User: How does this minibinder sit on its target, a DJ-1/PfpI domain-containing protein from Eubacteriales?

Target: MGESDAVRKAILAMNDAGKIVAAVCAAPGVLGKYGLLEGKTACSFPQHEKNLIGATVVREPVVVDGNIVTSRGLGTTMDFGLKLLELLEGKEKSDEIAHKTVYREKN

Starting binder: QTLADAILALLDAIESGDPESVPRYDPEDLDEGDYVIYAPAALPGDDEDIYYFDIFDVDEDGNLEIIAQVFVDAASQ

Here is the predicted structure of the unmutated complex.
């Protein structure tokens, strides 16, 4: 009770402060459990989509809704990382890294 | 270390299933404008297979300000 409640309060405090709360694969289900996804769009690993309580589930590599960032799994990990970098340090920096890592580039 | 390097290390930790592989930081090596990712322990209780990382920036006074939390499930294998 005490530890579980403290973790929940910490996550909700981050969300209330508008700080980025991000989750990938099964982890978005934890955000759903704690009520962070109510009224938002979100994604997760397919088998965990039922845990996205209150969300409109979409099957995109990464979903940003306000301060909430969700992604689906191993195959979308780079999408997830590049989006975090974009949100924290800007599109130019994220594009630089996408280019450096040859992320989905044809040239 | 740059935020890009920290995020790439985080992605490697996610992909390898080893959340503890994220480098630890010496506070004396951090300057204003740096970022650090800290890999705290797993969530308690029914969520013990979920790990989270805190991302901090270093402000002009050298203090860490949390700017993001990233939740990841540990590899099942």
């Amino acid at each position: 009770m005490g530890e579980s409640d403290a973790v929940r309060k910490a996550i909700l405090a981050m969300n209330d402060a508008g700080k980025i709360v991000a989750a990938v694969c099964a982890a978005p289900g934890v955000l759903g459990k704690y009520g962070l996804l109510e009224g938002k769009t979100a994604c997760s690993f397919p088998q965990h989509e039922k845990n996205l309580i209150g969300a409109t589930v979409v099957r995109e590599p990464v979903v940003v809704d306000g301060n909430i960032v969700t992604s689906r799994g191993l195959g979308t990990t780079m999408d997830f990382g590049l989006k975090l970098l974009e949100l924290l340090e800007g599109k130019e920096k994220s594009d630089e890294i996408a280019h450096k890592t040859v992320y989905r580039e044809k040239n | 270390q740059t935020l890009a390097d920290a995020i790439l290390a985080l992605l490697d930790a996610i992909e390898s299933g080893d959340p503890e592989s994220v480098p630890r930081y010496d506070p004396e090596d951090l300057d204003e404008g740096d970022y650090v990712i800290y890999a705290p322990a797993a969530l308690p209780g029914d969520d013990e297979d979920i790990y989270y990382f805190d991302i901090f920036d270093v402000d002009e006074d050298g203090n860490l300000e949390i700017i993001a939390q990233v939740f990841v499930d540990a590899a099942s294998q």

Reply: The binder's third strand pairs with the target backbone at Ile20, Ala22 and Val24, while its first helix lies against target helix residues from Thr77 to Glu89. All structures here, and all gains, losses and ties, are computed rather than measured.

User: Take mutated residues as the binder's and their partners as the target's. What about leucine 3 to isoleucine, isoleucine 7 to glutamine and isoleucine 67 to leucine?

Reply: Leu3 touches Leu85, Leu88 and Glu89; Ile7 meets Gly81, Leu84 and Leu85; Ile67 contacts Ile20 and Leu88. This candidate is expected to hurt. Ile3 loses Leu85 and Gln7 keeps only Leu85, probably weakening hydrophobic packing.

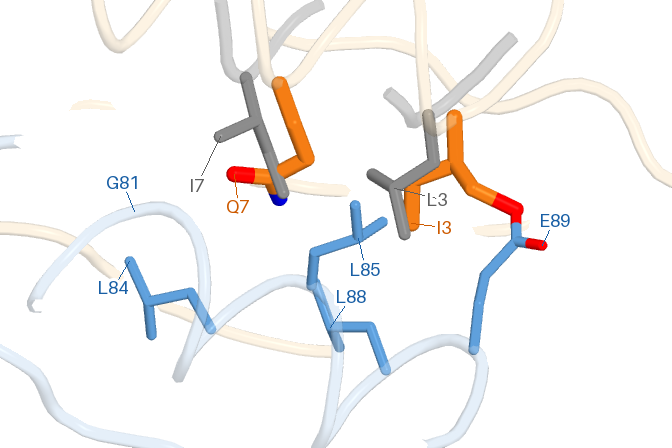
Leucine 3 to isoleucine and isoleucine 7 to glutamine, old side chains gray and new orange, with target Leu85 and Leu88 in blue. These views use one predicted model apiece and draw its polar contacts as dashes; the text goes by what most predictions agree on, which may be fewer bonds.

User: Leucine 3 to phenylalanine, isoleucine 66 to leucine and glutamine 69 to histidine?

Reply: Leu3 rests on the target helix; Ile66 and Gln69 touch Met14 and hydrogen-bond through their backbones. The result is computed to be strongly unfavorable. No reliable placement emerges, so contacts cannot explain it.

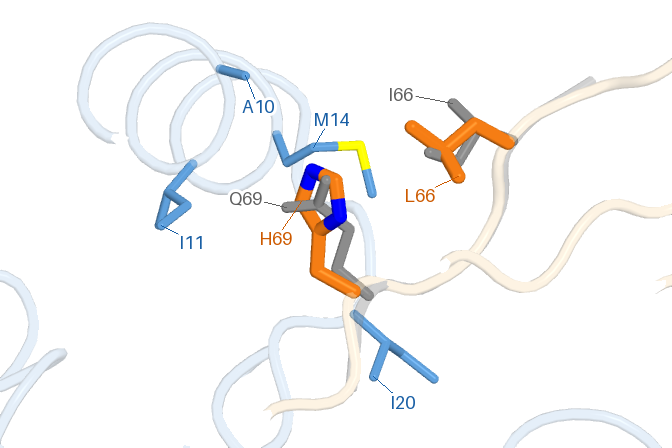
Glutamine 69 to histidine and isoleucine 66 to leucine, near target Met14.

User: Glutamate 15 to isoleucine, isoleucine 67 to phenylalanine and aspartate 73 to methionine?

Reply: Glu15 touches Leu74 and Thr77, Ile67 pairs with Ile20, and Asp73 meets Cys25 and Ala26. These mutations are expected to hurt. The new residues lose Thr77, the Ile20 backbone bond and Cys25 respectively, perhaps loosening both helix and strand.

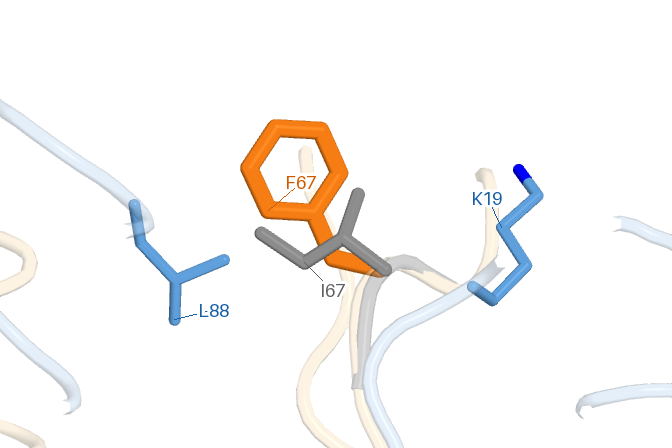
Isoleucine 67 to phenylalanine, near target Lys19 and Leu88.

User: Isoleucine 50 to tyrosine, alanine 68 to methionine and phenylalanine 71 to isoleucine?

Reply: Ile50 covers Ala27 and Val30, Ala68 touches Ile20, and Phe71 nestles among Ile11, Val21, Ala23 and Leu31. Little change is expected. Tyr50 adds Ala26 and Met68 adds Leu84 and Leu88, possibly offsetting the smaller Ile71.

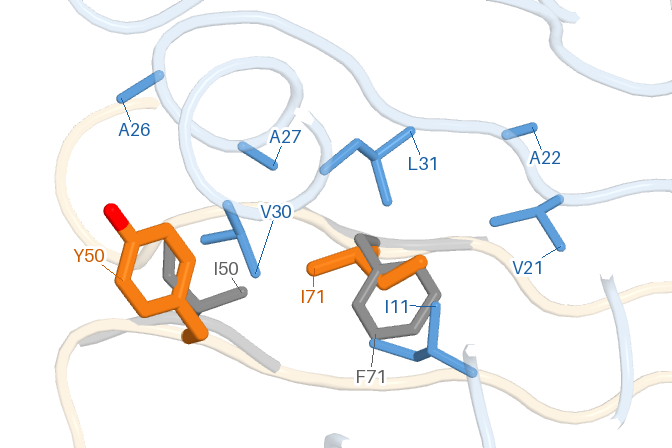
Phenylalanine 71 to isoleucine and isoleucine 50 to tyrosine, near target Ile11 and Ala27.

User: Leucine 3 to asparagine, isoleucine 7 to methionine and isoleucine 66 to leucine?

Reply: Leu3 and Ile7 cover the target helix's leucines; Ile66 touches Met14. This is computed to be unfavorable. Leu66 preserves its contacts, but Asn3 trades the leucines for a Glu89 hydrogen bond and Met7 leaves Gly81 and Leu84, suggesting poorer helix packing.

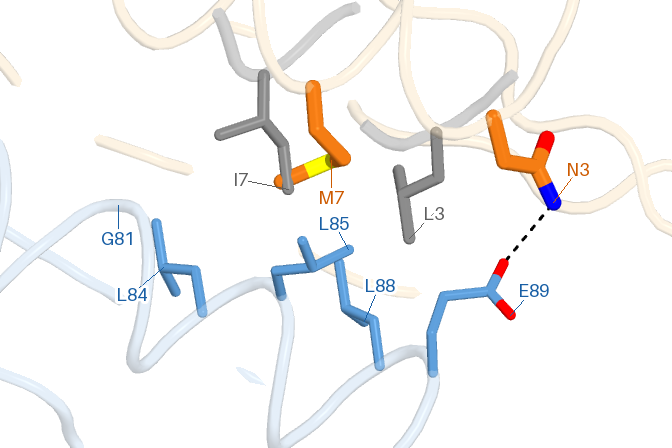
Isoleucine 7 to methionine and leucine 3 to asparagine, near target Leu85 and Glu89.

User: Glutamine 69 to glutamate, phenylalanine 71 to isoleucine and aspartate 73 to proline?

Reply: Gln69 and Phe71 pair with the target strand; Asp73 meets Cys25 and Ala26. The computed effect is roughly neutral. Pro73 shifts to Val24 and Cys25, while Glu69 and Ile71 retain their backbone bonds, which may explain the tolerance.

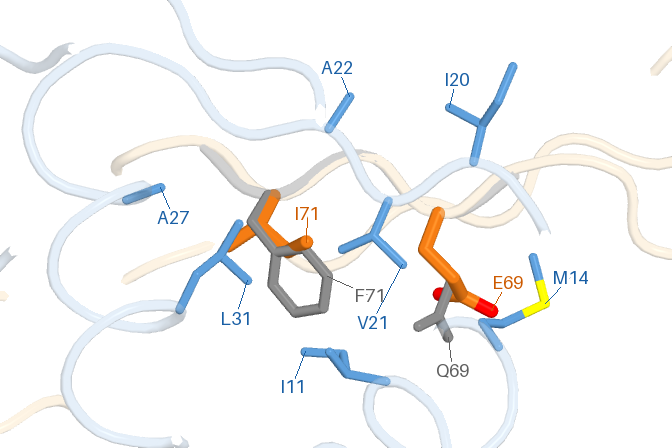
Phenylalanine 71 to isoleucine and glutamine 69 to glutamate, near target Ile11 and Met14.

User: Leucine 8 to glutamine, glutamate 65 to arginine and glutamine 69 to proline?

Reply: Leu8 touches Ile97, Glu65 forms a salt bridge with Lys19, and Gln69 pairs with Ile20 and Ala22. These are expected to hurt badly. Gln8 and Arg65 disengage, and Pro69, lacking an amide hydrogen, loses the Ile20 bond. Each may contribute.

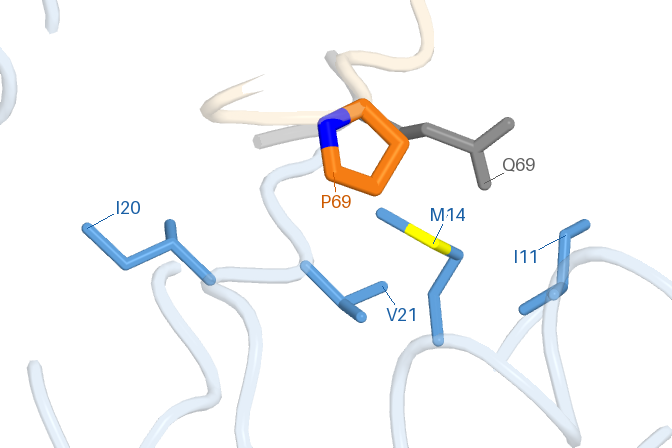
Glutamine 69 to proline, near target Ile20 and Val21.

User: Isoleucine 7 to tyrosine, tyrosine 35 to phenylalanine and leucine 43 to isoleucine?

Reply: Ile7 sits over Gly81, Leu84 and Leu85, Tyr35 grazes Glu89, and Leu43, in a loop, touches Val30. The candidate is computed to be highly unfavorable. Phe35 meets Glu89 and Ile43 moves to Val7. Tyr7 retains only Leu84, its ring probably too bulky.

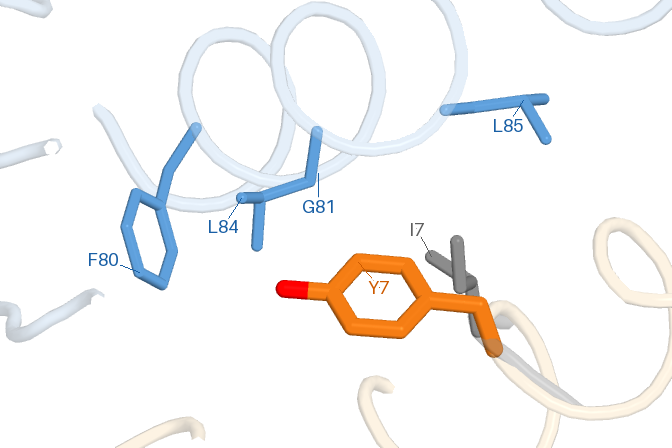
Isoleucine 7 to tyrosine, near target Gly81 and Leu84.

User: Tyrosine 35 to arginine and valine 70 to phenylalanine?

Reply: Tyr35 skims Glu89; Val70 contacts Ala22 and Phe80. The pair is expected to hurt. Arg35 gains a Glu89 salt bridge, but Phe70 exchanges Phe80 for Leu84, perhaps fitting poorly.

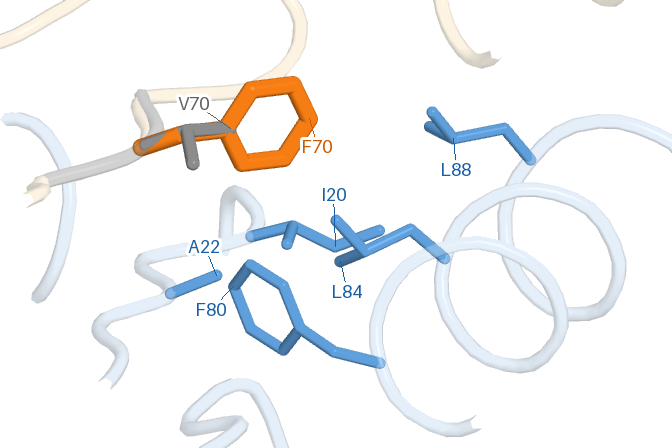
Valine 70 to phenylalanine, near target Phe80 and Leu84.

User: Leucine 8 to methionine and phenylalanine 71 to tryptophan?

Reply: Leu8 meets Ile97; Phe71 occupies the pocket by Ile11. No clear difference is computed. Met8 switches to Met78, and Trp71 leaves Val21 but reaches Val7 and Val30, suggesting an accommodating pocket.

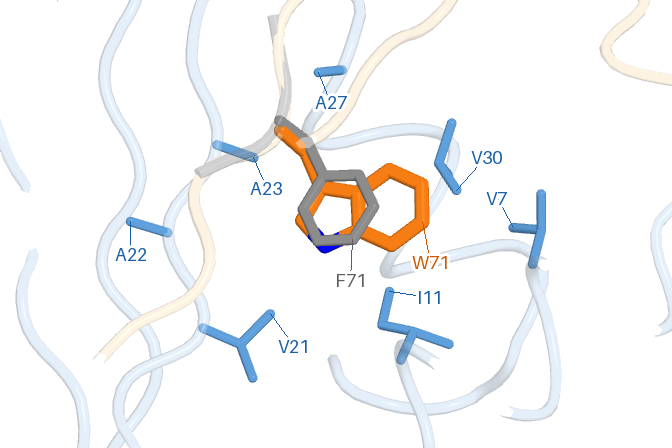
Phenylalanine 71 to tryptophan, near target Val7, Ile11 and Val30.

User: Leucine 11 to phenylalanine and valine 70 to serine?

Reply: Leu11 lies against Thr77, Met78 and Gly81, and Val70 against Ala22 and Phe80. This is expected to hurt greatly. The binder's position becomes uncertain, so crowding at 11 and lost hydrophobic surface at 70 are only guesses.

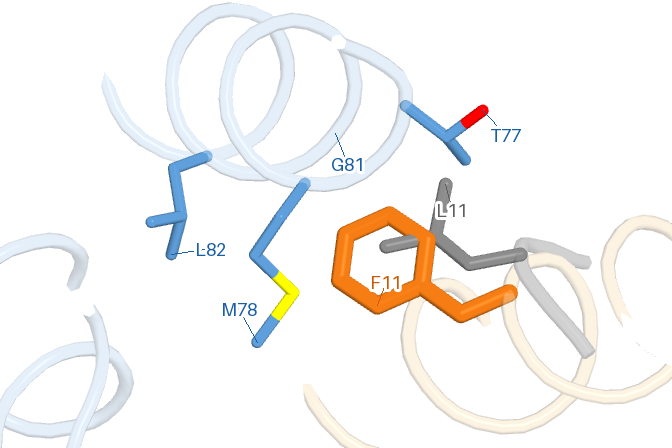
Leucine 11 to phenylalanine, near target Met78 and Gly81.

User: Glutamate 15 to arginine, isoleucine 50 to phenylalanine and aspartate 57 to arginine?

Reply: Glu15 touches Leu74 and Thr77. On the second strand, Ile50 meets Ala27 and Val30, while Asp57 has no lasting partner. The combination is expected to help and replaces the start as the parent sequence. Arg15 hydrogen-bonds to Thr77, Phe50 adds Ala26, and Arg57 stays free. Either new contact could matter, but no mutation is isolated.

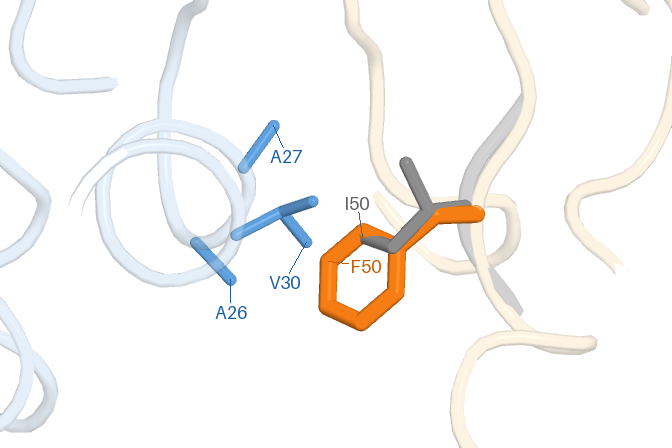
Isoleucine 50 to phenylalanine, near target Ala26, Ala27 and Val30.

User: From that parent, leucine 11 to arginine, arginine 15 to histidine and proline 44 to glutamate?

Reply: Leu11 covers Thr77, Met78 and Gly81, Arg15 bonds to Thr77, and Pro44 touches Val7. Together they are computed to be unfavorable. His15 keeps the bond, but Arg11 loses Gly81 and Glu44 approaches Glu3, suggesting poorer packing and charge repulsion.

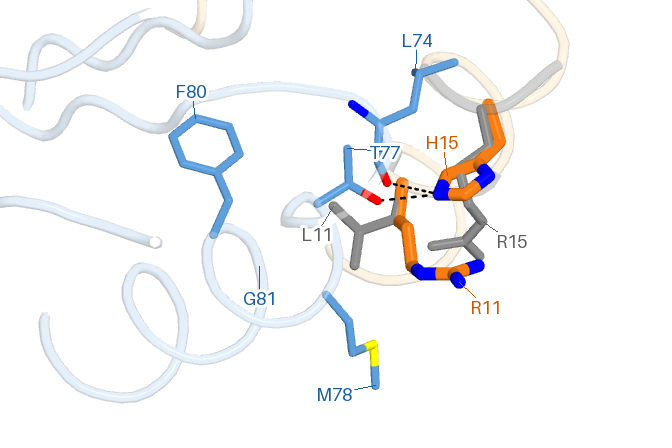
Leucine 11 to arginine and arginine 15 to histidine, near target Thr77 and Gly81.

User: Arginine 15 to glutamate, isoleucine 66 to glutamate and isoleucine 67 to valine?

Reply: The old residues touch Thr77, Met14 and Leu88 respectively. The expected effect is about neutral. Those contacts survive, though Glu66 loses a backbone bond to Lys19. Glu15 also bonds to Thr77, so arginine seems dispensable there.

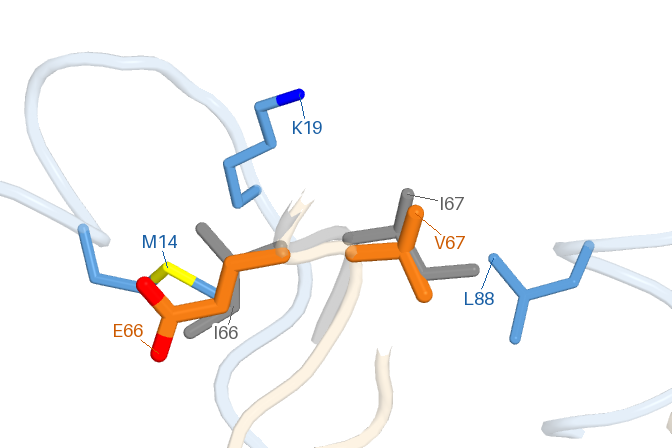
Isoleucine 67 to valine and isoleucine 66 to glutamate, near target Met14 and Leu88.

User: Tyrosine 35 to histidine and isoleucine 66 to threonine?

Reply: In this parent, Tyr35 rests against Glu89; Ile66 contacts Met14 and Lys19. This computes as a near tie. His35 only brushes Glu89 and Thr66 keeps both partners, suggesting neither original side chain is essential.

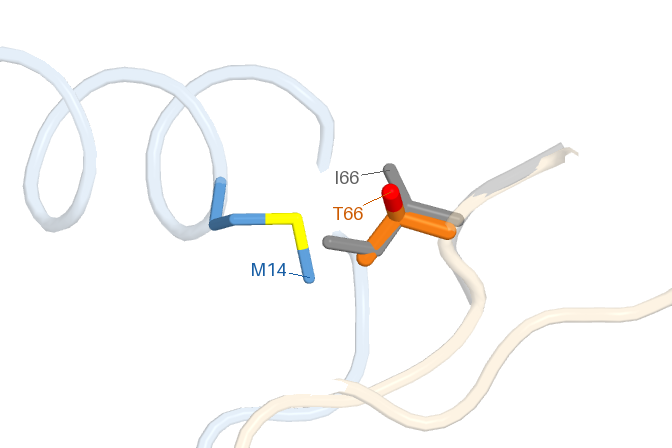
Isoleucine 66 to threonine, near target Met14.

User: Leucine 3 to isoleucine, leucine 11 to phenylalanine and phenylalanine 71 to isoleucine?

Reply: Both leucines lie along the target helix, and Phe71 sits by Ile11. The set is computed to be very unfavorable. Phe11 keeps its partners, but binder Ile3 and Ile7 lose Leu85, and binder Arg15 its Thr77 bond. Since Ile71 is tolerated in other candidates, the helix mutations seem likelier causes.

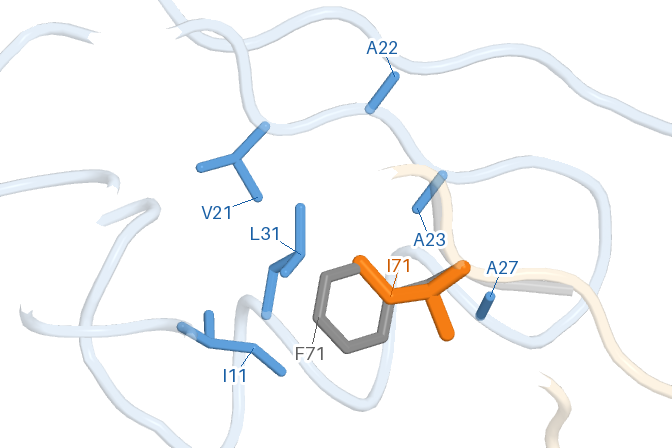
Phenylalanine 71 to isoleucine, near target Ile11 and Ala27.

User: Isoleucine 66 to valine and alanine 68 to leucine?

Reply: Ile66 contacts Met14 and Lys19; Ala68 touches only Ile20. This is computed to be favorable, and both mutations join the parent sequence. Val66 keeps its partners while Leu68 spans Ile20 and Leu88, plausibly filling a hydrophobic gap, although binder Ile67 loses its Ile20 bond.

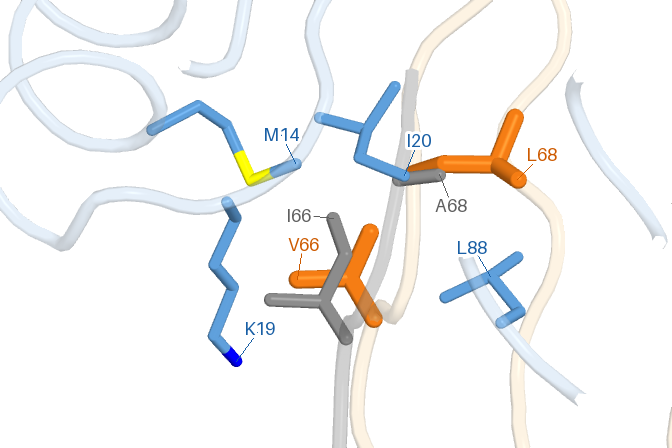
Isoleucine 66 to valine and alanine 68 to leucine, near target Met14, Ile20 and Leu88.

User: Which design is best overall?

Reply: The predicted best adds Arg15, Phe50, Arg57, Val66 and Leu68 to the starting binder: QTLADAILALLDAIRSGDPESVPRYDPEDLDEGDYVIYAPAALPGDDEDFYYFDIFRVDEDGNLEVILQVFVDAASQ

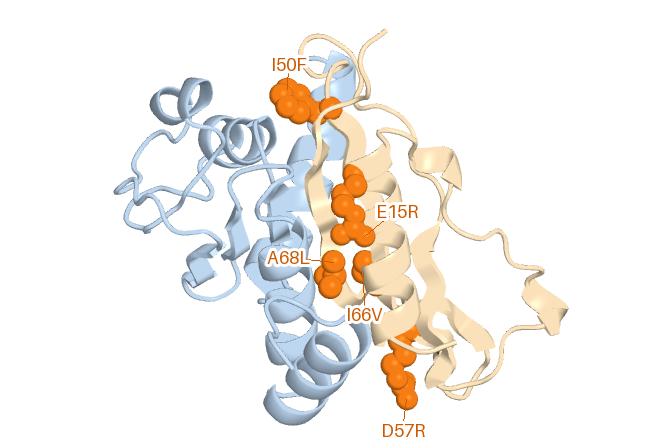
The final complex, target pale blue and binder pale orange, with mutated side chains as orange spheres.

User: What does this target want from a binder?

Reply: The predictions favor aliphatic Leu3, Ile7 and Leu11 on the binder's helix, and a strand with compact Val70 that pairs through positions 69 and 71. Binder position 71 accepts hydrophobic residues of varied size, and 66 tolerates polar ones. Larger hydrophobic side chains, Phe50 and Leu68, appear in the favorable candidates, though always alongside other mutations.

With the same caution, the predictions argue against polar or aromatic replacements at binder positions 3, 7, 11 and 70, even isoleucine at 3, proline or histidine at 69, and negative charge beside target Glu3.